The target is a cobalamin adenosyltransferase-like domain-containing protein.

Target sequence: MFTGRGDKGETDTGIGERVNKGSPIIDLEGDLDELNSFVGFARSISRWGDIKSDLEAVQRDLFTVGEHVTLKGRKRIITEDRVKWLEERIAQYSKEFGKVTLFVLQGGSQEAASLHIARTVCRRAERDLTRIASGREIDKAVQGYMNRLSSLFFYHALVSNKRLGFEEEIWPLKYP

Starting binder sequence: GISLERLIEIIKDFAKEQGLSDEQIKEMVKQFKEKLKENGGKPTLEEKMQIFFEIFYKFYEQIQ

Folding the sequences together gives this model.
């Protein structure tokens, strides 16, 4: 009498393709979709043209990243120029922010809070990307882009608070 | 779209990073869910985030 199935111990491997919710690729696809949504939200509430323009460019790049991680064959690519663009923007905002002051508190304005949330989601996406990079052809430029992206959001948040004048207030925080 | 469950996970993680206690986060989430019910319909991500910020900053002010 045989009562066992043939799927004991190796369930989910290649069966039903995307049945396993723990798949790193599924996690990354979800992370990128979430990230794009939160970047869009941060863009919608930012009052600064340069930050809004940066966030729009990031949304376009995230579509390209999503194509890279999910599609085979010929596809759009993240070039090294895009990584350099991130570095240049980060350096510019770092220079604008200057010395750390007492107003550098997490949360501050809604603009800053939205960018910190995007940063958190971005760091999750980067971790999931790293998990698949050893076993999949992931361009180094894509990895470099995702590695630097959270820093852009960090400085966007700092600059947003600085421009709003939070530099003088540690306590209490103001609502926008 | 982002599921409500996933959004709640994200805003809890954010609130924890901002220094809210587990008890404060639990109460914040409760108020967030209650406000969503009062909104009716299916609020957009923008509407949900505005509700979240309204509630979050009340708690954040208490710990500053």
């Amino acid at each position: 009498m045989f009562t066992g199935r043939g799927d004991k111990g190796e369930t989910d491997t290649g069966i039903g393709e995307r049945v396993n919710k723990g798949s790193p690729i599924i996690d990354l696809e979800g992370d990128l979709d979430e990230l794009n949504s939160f970047v869009g939200f941060a863009r919608s509430i930012s009052r600064w043209g340069d930050i809004k323009s940066d966030l729009e460019a990031v949304q376009r790049d995230l579509f390209t990243v999503g194509e890279h991680v999910t599609l085979k064959g010929r596809k759009r690519i993240i070039t090294e120029d895009r990584v350099k663009w991130l570095e240049e923007r980060i350096a510019q905002y770092s220079k604008e922010f200057g010395k750390v002051t007492l107003f550098v508190l997490q949360g501050g304005s809604q603009e800053a809070a939205s960018l910190h949330i995007a940063r958190t989601v971005c760091r999750r996406a980067e971790r999931d990307l790293t998990r698949i990079a050893s076993g999949r052809e992931i361009d180094k430029a894509v990895q470099g882009y995702m590695n630097r992206l959270s820093s852009l959001f960090f400085y966007h948040a700092l600059v947003s608070n600085k421009r709003l004048g939070f530099e003088e207030e540690i306590w209490p925080l103001k609502y926008p | 779209g982002i599921s409500l469950e996933r959004l709640i996970e994200i805003i809890k993680d954010f609130a924890k990073e901002q220094g809210l206690s587990d008890e404060q986060i639990k109460e914040m989430v409760k108020q967030f869910k209650e406000k969503l019910k009062e909104n009716g319909g299916k609020p957009t991500l923008e509407e949900k985030m505005q509700i979240f910020f309204e509630i979050f900053y009340k708690f954040y002010e208490q710990i500053q």

All structures and binding effects described here are computed rather than measured.

The first mutant combines E17→Q, Y60→W and E61→R. In the starting binder, our initial reference, E17 hydrogen-bonds to target T120, Y60 grazes target Q106, and E61 has no steady partner. Binding after these mutations is predicted to be stronger, so the mutant becomes the reference. W60 now packs against Q106, while Q17 only brushes T120 and R61 stays unengaged. The broader indole is the likeliest contributor, though it is not tested alone.

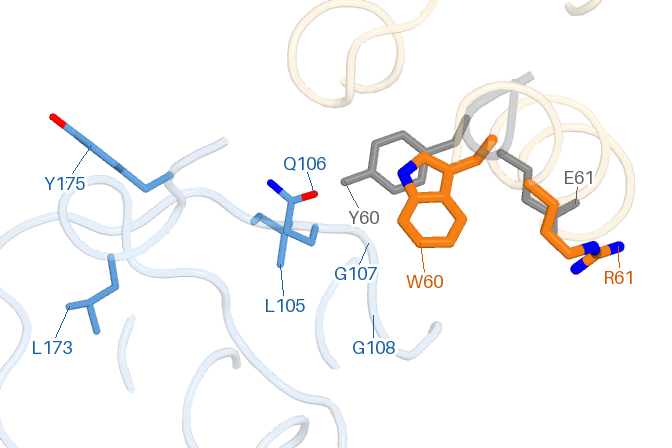
Y60→W and E61→R near target L105, Q106, G107 and G108, with old side chains gray, new ones orange and target residues blue. Dashes in these pictures mark polar contacts in a single prediction; the discussion ignores those that don't recur across predictions.

Next come R6→F, E9→D and L45→F. Binder R6 forms a salt bridge with target E34 and lies against the like-charged R124, which E9 skims; L45 rests on target S37 and F38. Once they are adopted, the modelled binder holds the target far more loosely. Both phenylalanines add packing and D9 pairs with R124, but the bridge to E34 is gone. That charge pair may be worth more than the added surface.

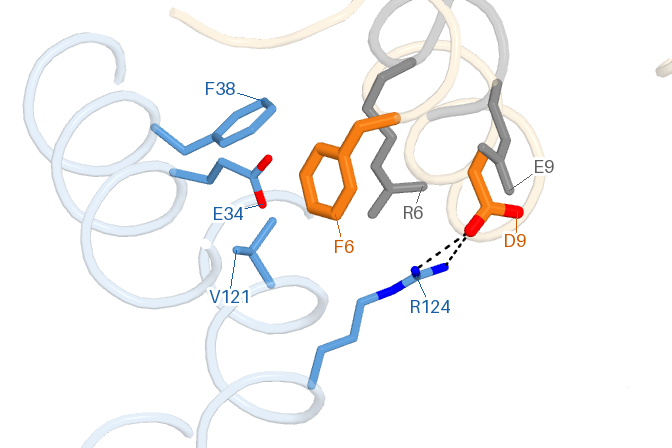
R6→F and E9→D beside target E34, F38, V121 and R124.

L45→I, Q50→K and F53→Y all fall in the binder's third helix. L45 covers target S37 and F38, Q50 grazes F41, I45 and Q110, and F53 sits among F41, Q110, A113, S114 and I117. The thing to know about this trio is that it greatly weakens the predicted interaction. No reliable pose emerges, so I can only suspect that a tyrosine hydroxyl suits that largely nonpolar site poorly.

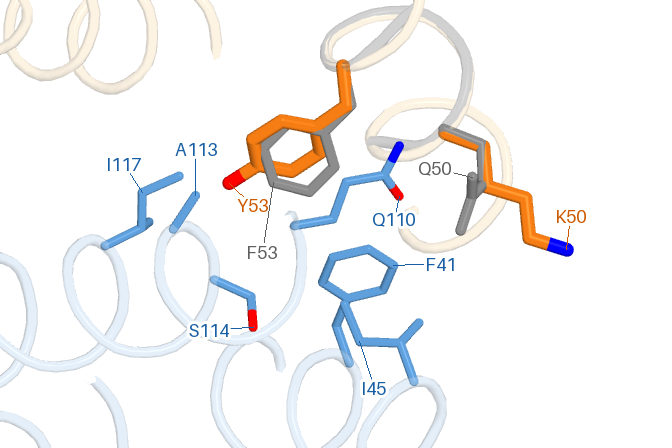
F53→Y and Q50→K, overlaid on the reference pose, near target F41, Q110, A113, S114 and I117.

Another mutant carries R6→E, F14→L and E46→F. R6 pairs with target E34, F14 lies on A113, H116 and I117, and E46 leans on F41. For this binder, computed association is strongly disfavored relative to the reference. Its placement is uncertain, but putting an acid opposite E34 is a plausible liability.

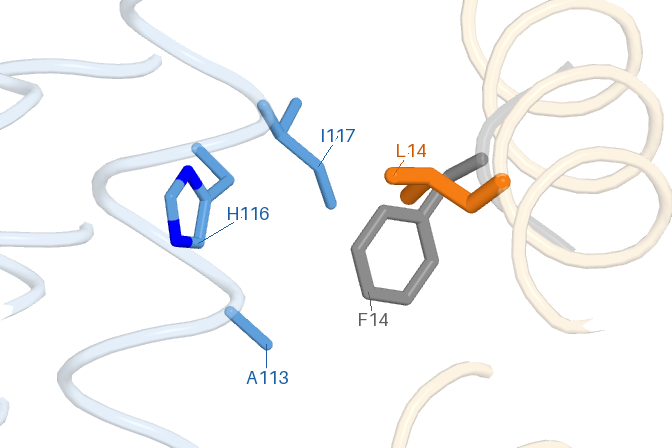
F14→L, overlaid on the reference pose, beside target A113, H116 and I117.

Now take L45→F, F53→L and Y57→L. L45 contacts target S37 and F38, F53 spans the surface from F41 to I117, and Y57 hydrogen-bonds to the backbone of G108 and S109. The prediction is a much tighter binder, and this becomes the reference. F45 keeps the same partners, L53 touches only F41, Q110 and A113, and L57 trades the hydrogen bonds for packing on Q110. Elsewhere, binder D13 pairs with target R124, Q50 meets F41, and F52 meets I117. Smaller side chains at 53 and 57 may let the whole binder seat better, though the credit belongs to the set.

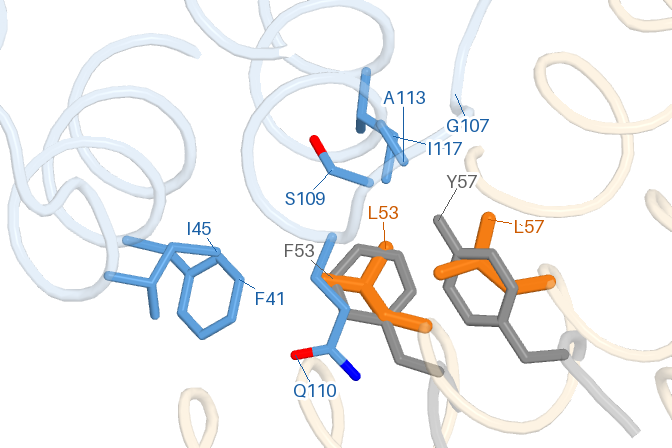
F53→L and Y57→L among target F41, G107, S109, Q110, A113 and I117.

D13→N, F52→Y and L57→N alter the binder's salt bridge to target R124 and its packing on I117 and Q110, respectively. Predicted affinity decreases sharply. Y52 still lies on I117, but neutral N13 has no steady partner and N57 hardly reaches Q110. Losing both a charge pair and a nonpolar contact probably explains the drop.

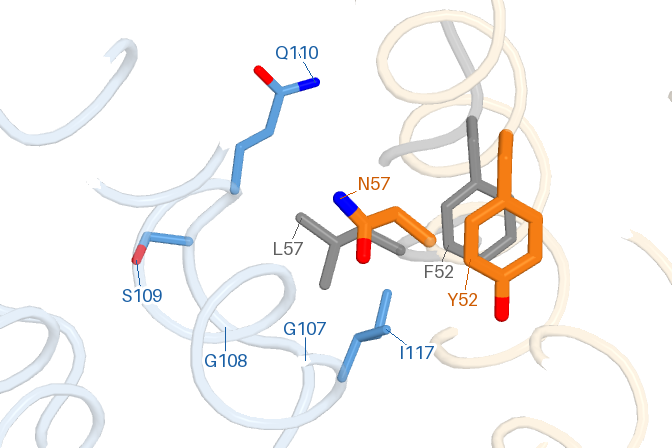
L57→N and F52→Y near target G108, S109, Q110 and I117.

With L7→V, F45→Y and E46→D, attention moves to the target's exposed aromatics: binder L7 lies on F38, F45 on S37 and F38, and E46 on F41. Binding is predicted to be far weaker. There is no trustworthy pose to inspect, but shortening two side chains and adding a hydroxyl could leave those rings poorly covered.

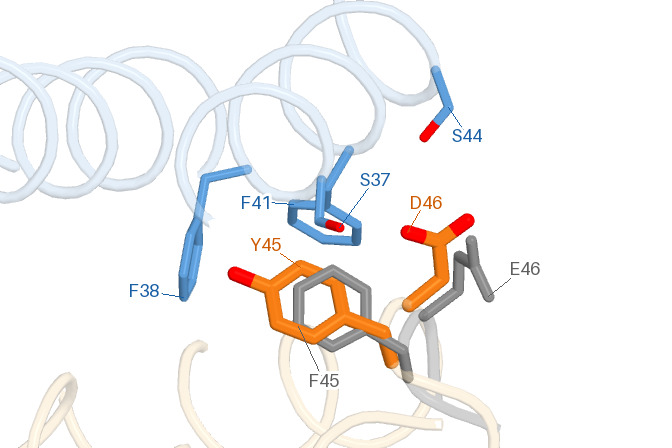
F45→Y and E46→D, overlaid on the reference pose, beside target S37, F38, F41 and S44.

Then come I11→L, Q24→M and Q50→K. Binder I11 and Q24 make no lasting target contact, while Q50 lies against target F41. With these in place, the binder is expected to hold the target more tightly, and it takes over as the reference. L11 reaches target I117, as binder M49 now does too. K50 stays on F41, presumably through its methylenes, and M24 remains out of contact. Fuller burial of I117 is a reasonable explanation.

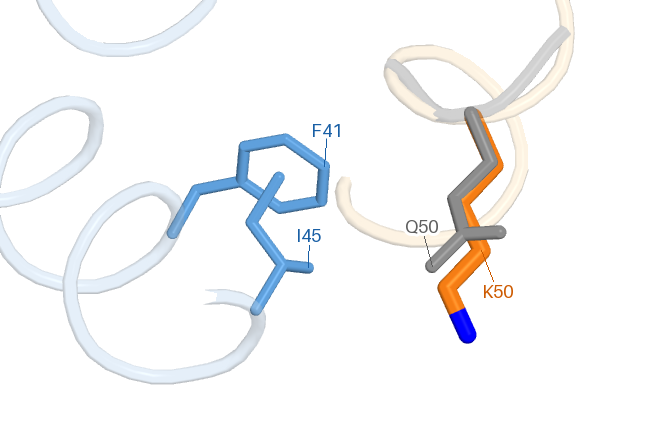
Q50→K next to target F41 and I45.

L11→D, L53→M and L57→V replace binder leucines that cover, in order, target I117; F41, Q110 and A113; and G108 and Q110. Together they greatly weaken the modelled interaction. M53 extends to S114 and I117, but V57 loses G108, D11 scarcely meets I117, and binder M49 slips off it. A carboxylate beside that hydrophobic side chain is probably costly.

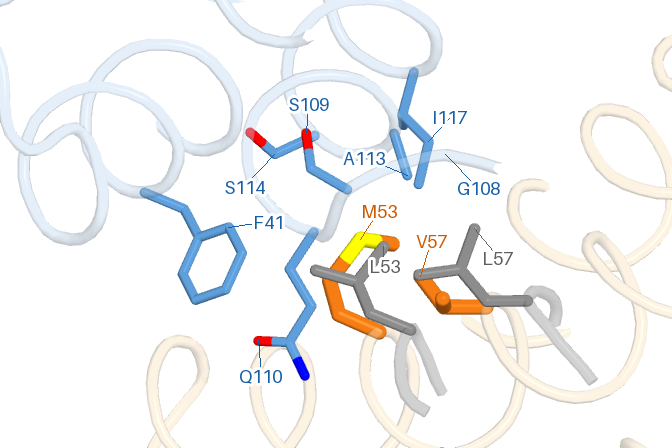
L53→M and L57→V among target F41, G108, Q110, A113, S114 and I117.

F52→W, F56→W and Q64→F each introduce a larger side chain. Binder F52 sits on target I117, F56 sits on A113, and the terminal Q64 brushes L105. Computed association is disfavored relative to the reference. F64 gains packing on target L105 and W171, but both tryptophans only skim their partners, and binder W60 loses a hydrogen bond it makes in the reference to the Q106 backbone. The indoles seem to fit less well than the phenyl rings.

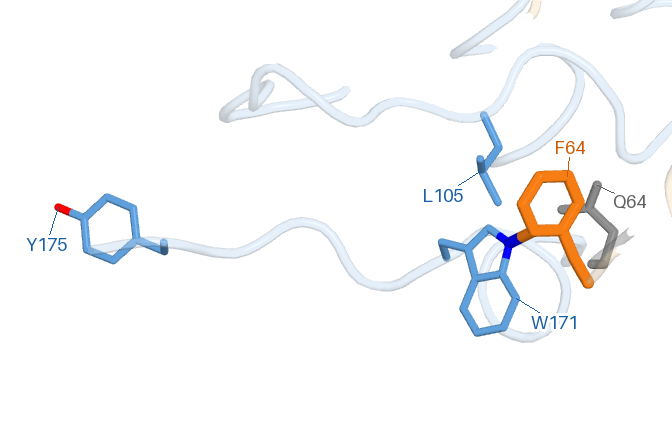
Q64→F near target L105, W171 and Y175.

In the mutant with E46→W, M49→W and Q64→L, the outgoing E46 touches target F41, M49 lies across F38, F41 and I117, and Q64 grazes L105. This binder comes out much looser in the prediction. It cannot be placed with confidence; my guess is that a rigid indole crowds the central site that flexible methionine fills.

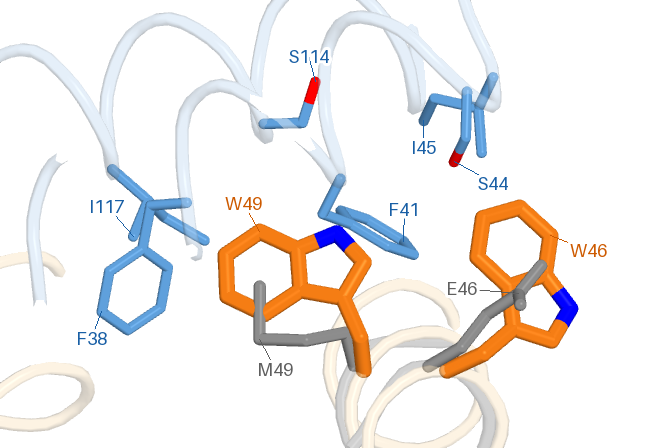
M49→W and E46→W, overlaid on the reference pose, near target F38, F41, S114 and I117.

L11→I, D13→N and F14→V lie along the binder's first helix. L11 contacts target I117, D13 touches T120 and pairs with R124, and F14 covers H116 and I117. Expected affinity falls steeply. I11 disengages, N13 merely brushes R124, V14 sits on I117 and T120 without H116, and binder W60 loses its backbone hydrogen bond. Both mutants with N13 fare badly, consistent with a need for the charge.

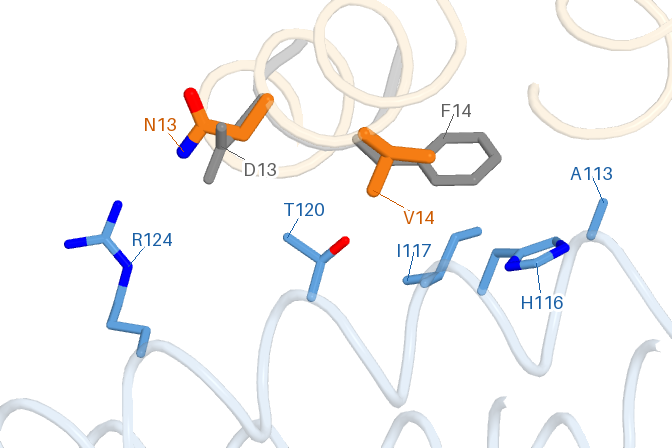
F14→V and D13→N beside target H116, I117, T120 and R124.

Consider F14→W, F45→Y and L57→R. Binder F14 rests on target H116 and I117, F45 on S37 and F38, and L57 on G108 and Q110. Predicted binding is much weaker. No convincing pose is available to explain it, although this repeats the outcome of the earlier mutant containing Y45, which casts suspicion on that hydroxyl.

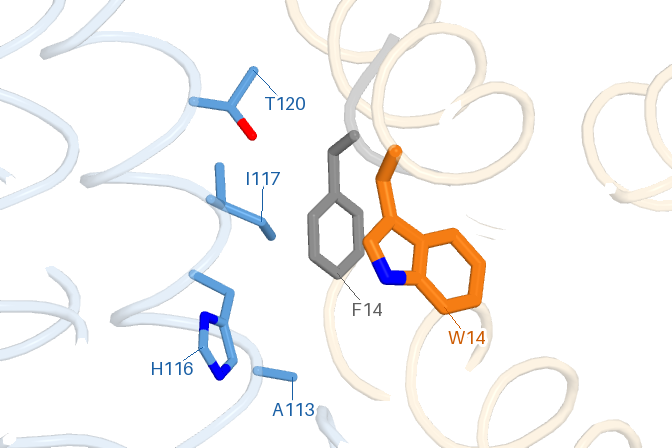
F14→W, overlaid on the reference pose, near target A113, H116, I117 and T120.

I2→L, E46→D and L53→M are chemically conservative. Binder I2 touches target E34 and F38, E46 touches F41, and L53 touches F41, Q110 and A113. Once they are adopted, the binder is predicted to bind far more loosely. All three positions keep their partners and M53 adds S114, so the contacts do not explain the loss.

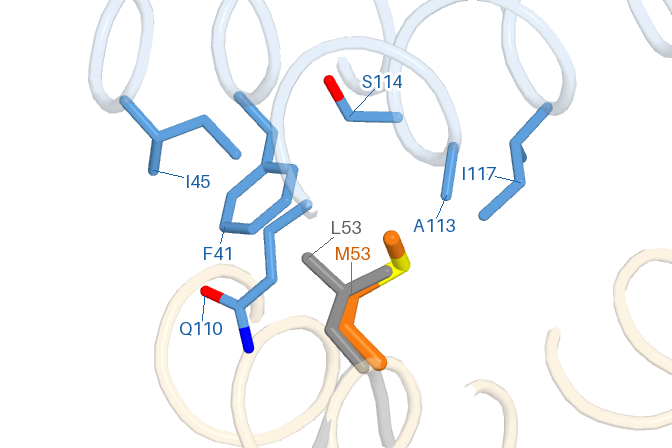
L53→M among target F41, Q110, A113, S114 and I117.

The next combination is F14→V, Q17→H and F45→I. In the reference, F14 covers target H116 and I117, Q17 hydrogen-bonds to T120, and F45 covers S37 and F38. These mutations weaken the computed interaction. V14 keeps its partners and adds T120, and binder D13 finds target R127, but H17 loses the hydrogen bond and I45 disengages. Binder I2 and I10 also leave F38, and L11 leaves I117. Uncovering F38 probably outweighs the gains.

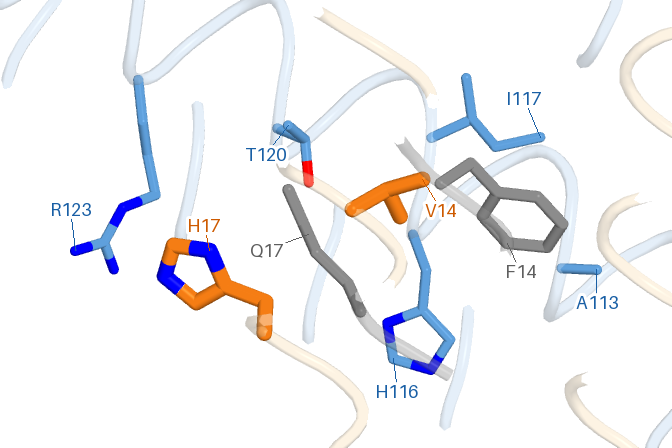
F14→V and Q17→H near target H116, I117, T120 and R123.

D13→W, F52→V and F56→Y change the binder residues facing target T120 and R124, I117, and A113, respectively. Association is predicted to be less favorable than for the reference. W13 spreads over T120, R124 and R127 without a salt bridge, and Y56 stays on A113. V52 hardly reaches I117, binder L11 and M49 both leave it, and W60 loses its hydrogen bond. Extra surface at the edge apparently cannot repay those losses.

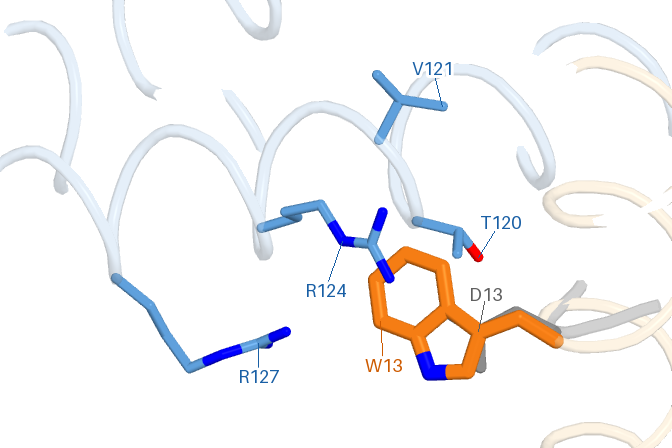
D13→W beside target T120, V121, R124 and R127.

Now R6→E is combined with F52→W and F56→M. In the reference, R6 bridges to both target D31 and E34, while F52 and F56 lie on I117 and A113. The modelled binder is much looser. E6 faces the like charge of E34, W52 loses steady contact, and M56 only grazes A113. Binder W60 also gives up G108 and its bond to Q106. Every mutant lacking R6 does poorly, suggesting that this acidic patch wants a cation.

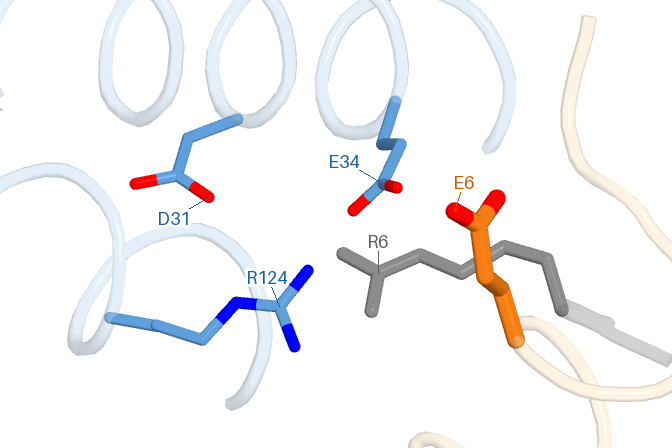
R6→E near target D31, E34 and R124.

Q17→D, M24→Q and L53→F affect the binder's hydrogen bond to target T120, a position without steady contact, and the packing on F41, Q110 and A113. Predicted affinity decreases greatly. The shorter D17 only brushes T120. F53 regains S114 and I117, but binder L11 and M49 lose I117, and Q18 loses its packing on target Q106. The ring may prop the interface apart, which would fit leucine being present in the best-performing designs.

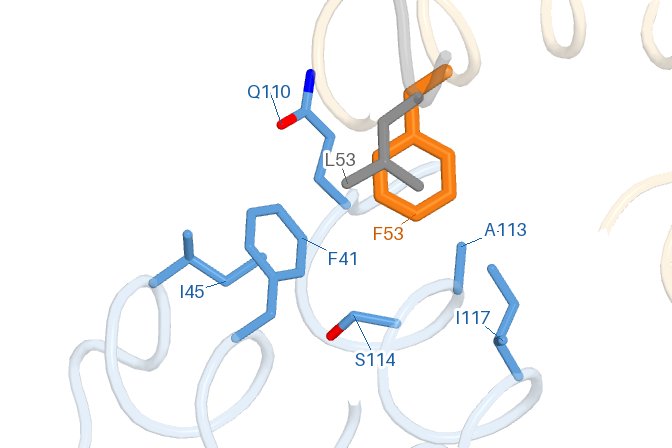
L53→F among target F41, Q110, A113, S114 and I117.

The best design overall is therefore the reference established by I11→L, Q24→M and Q50→K, which also carries E17→Q, L45→F, F53→L, Y57→L, Y60→W and E61→R. It has a confidently modelled interface and is predicted to bind far better than the starting binder.

Final binder sequence: GISLERLIEILKDFAKQQGLSDEMIKEMVKQFKEKLKENGGKPTFEEKMKIFLEIFLKFWRQIQ

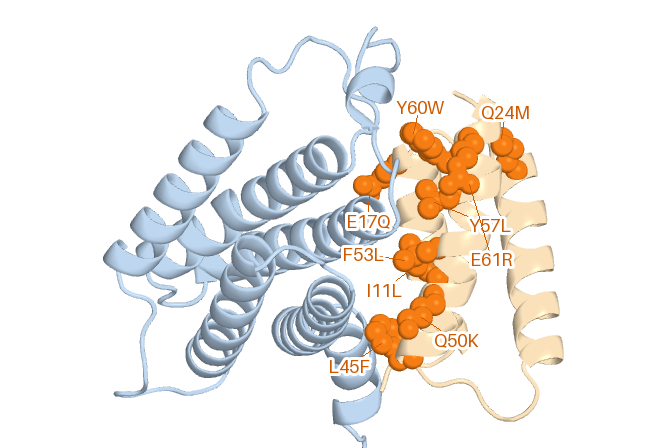
The final complex, with the target pale blue, the binder pale orange and side chains that differ from the start as orange spheres.

Since the mutations always come in groups, preferences at single positions remain inferences. The predictions favor close nonpolar coverage of target F38, F41, A113 and I117. Binder I2, L7, I10 and F45 surround F38; flexible M49 spans F38, F41 and I117; and the long side chains of E46 and K50 lie on F41. L11, F14 and F52 enclose I117, with F56 on A113. Leucine is the favored size at 53 and 57, and tryptophan at 60 suits the target loop from Q106 to G108. Around this core, the predictions favor binder R6 opposite target D31 and E34, D13 opposite R124, and glutamines at 17 and 18 hydrogen-bonding to T120 and Q106.

They disfavor removing either of those charges, putting an acid at 11, or adding a hydroxyl at 45 or 53. Tryptophan at 14, 49, 52 or 56 appears only in designs predicted to be weaker, as do shorter side chains at 7, 14, 46 and 52. Above all, they disfavor a side chain that gains contacts for itself while its neighbors lose their hold on target F38 or I117.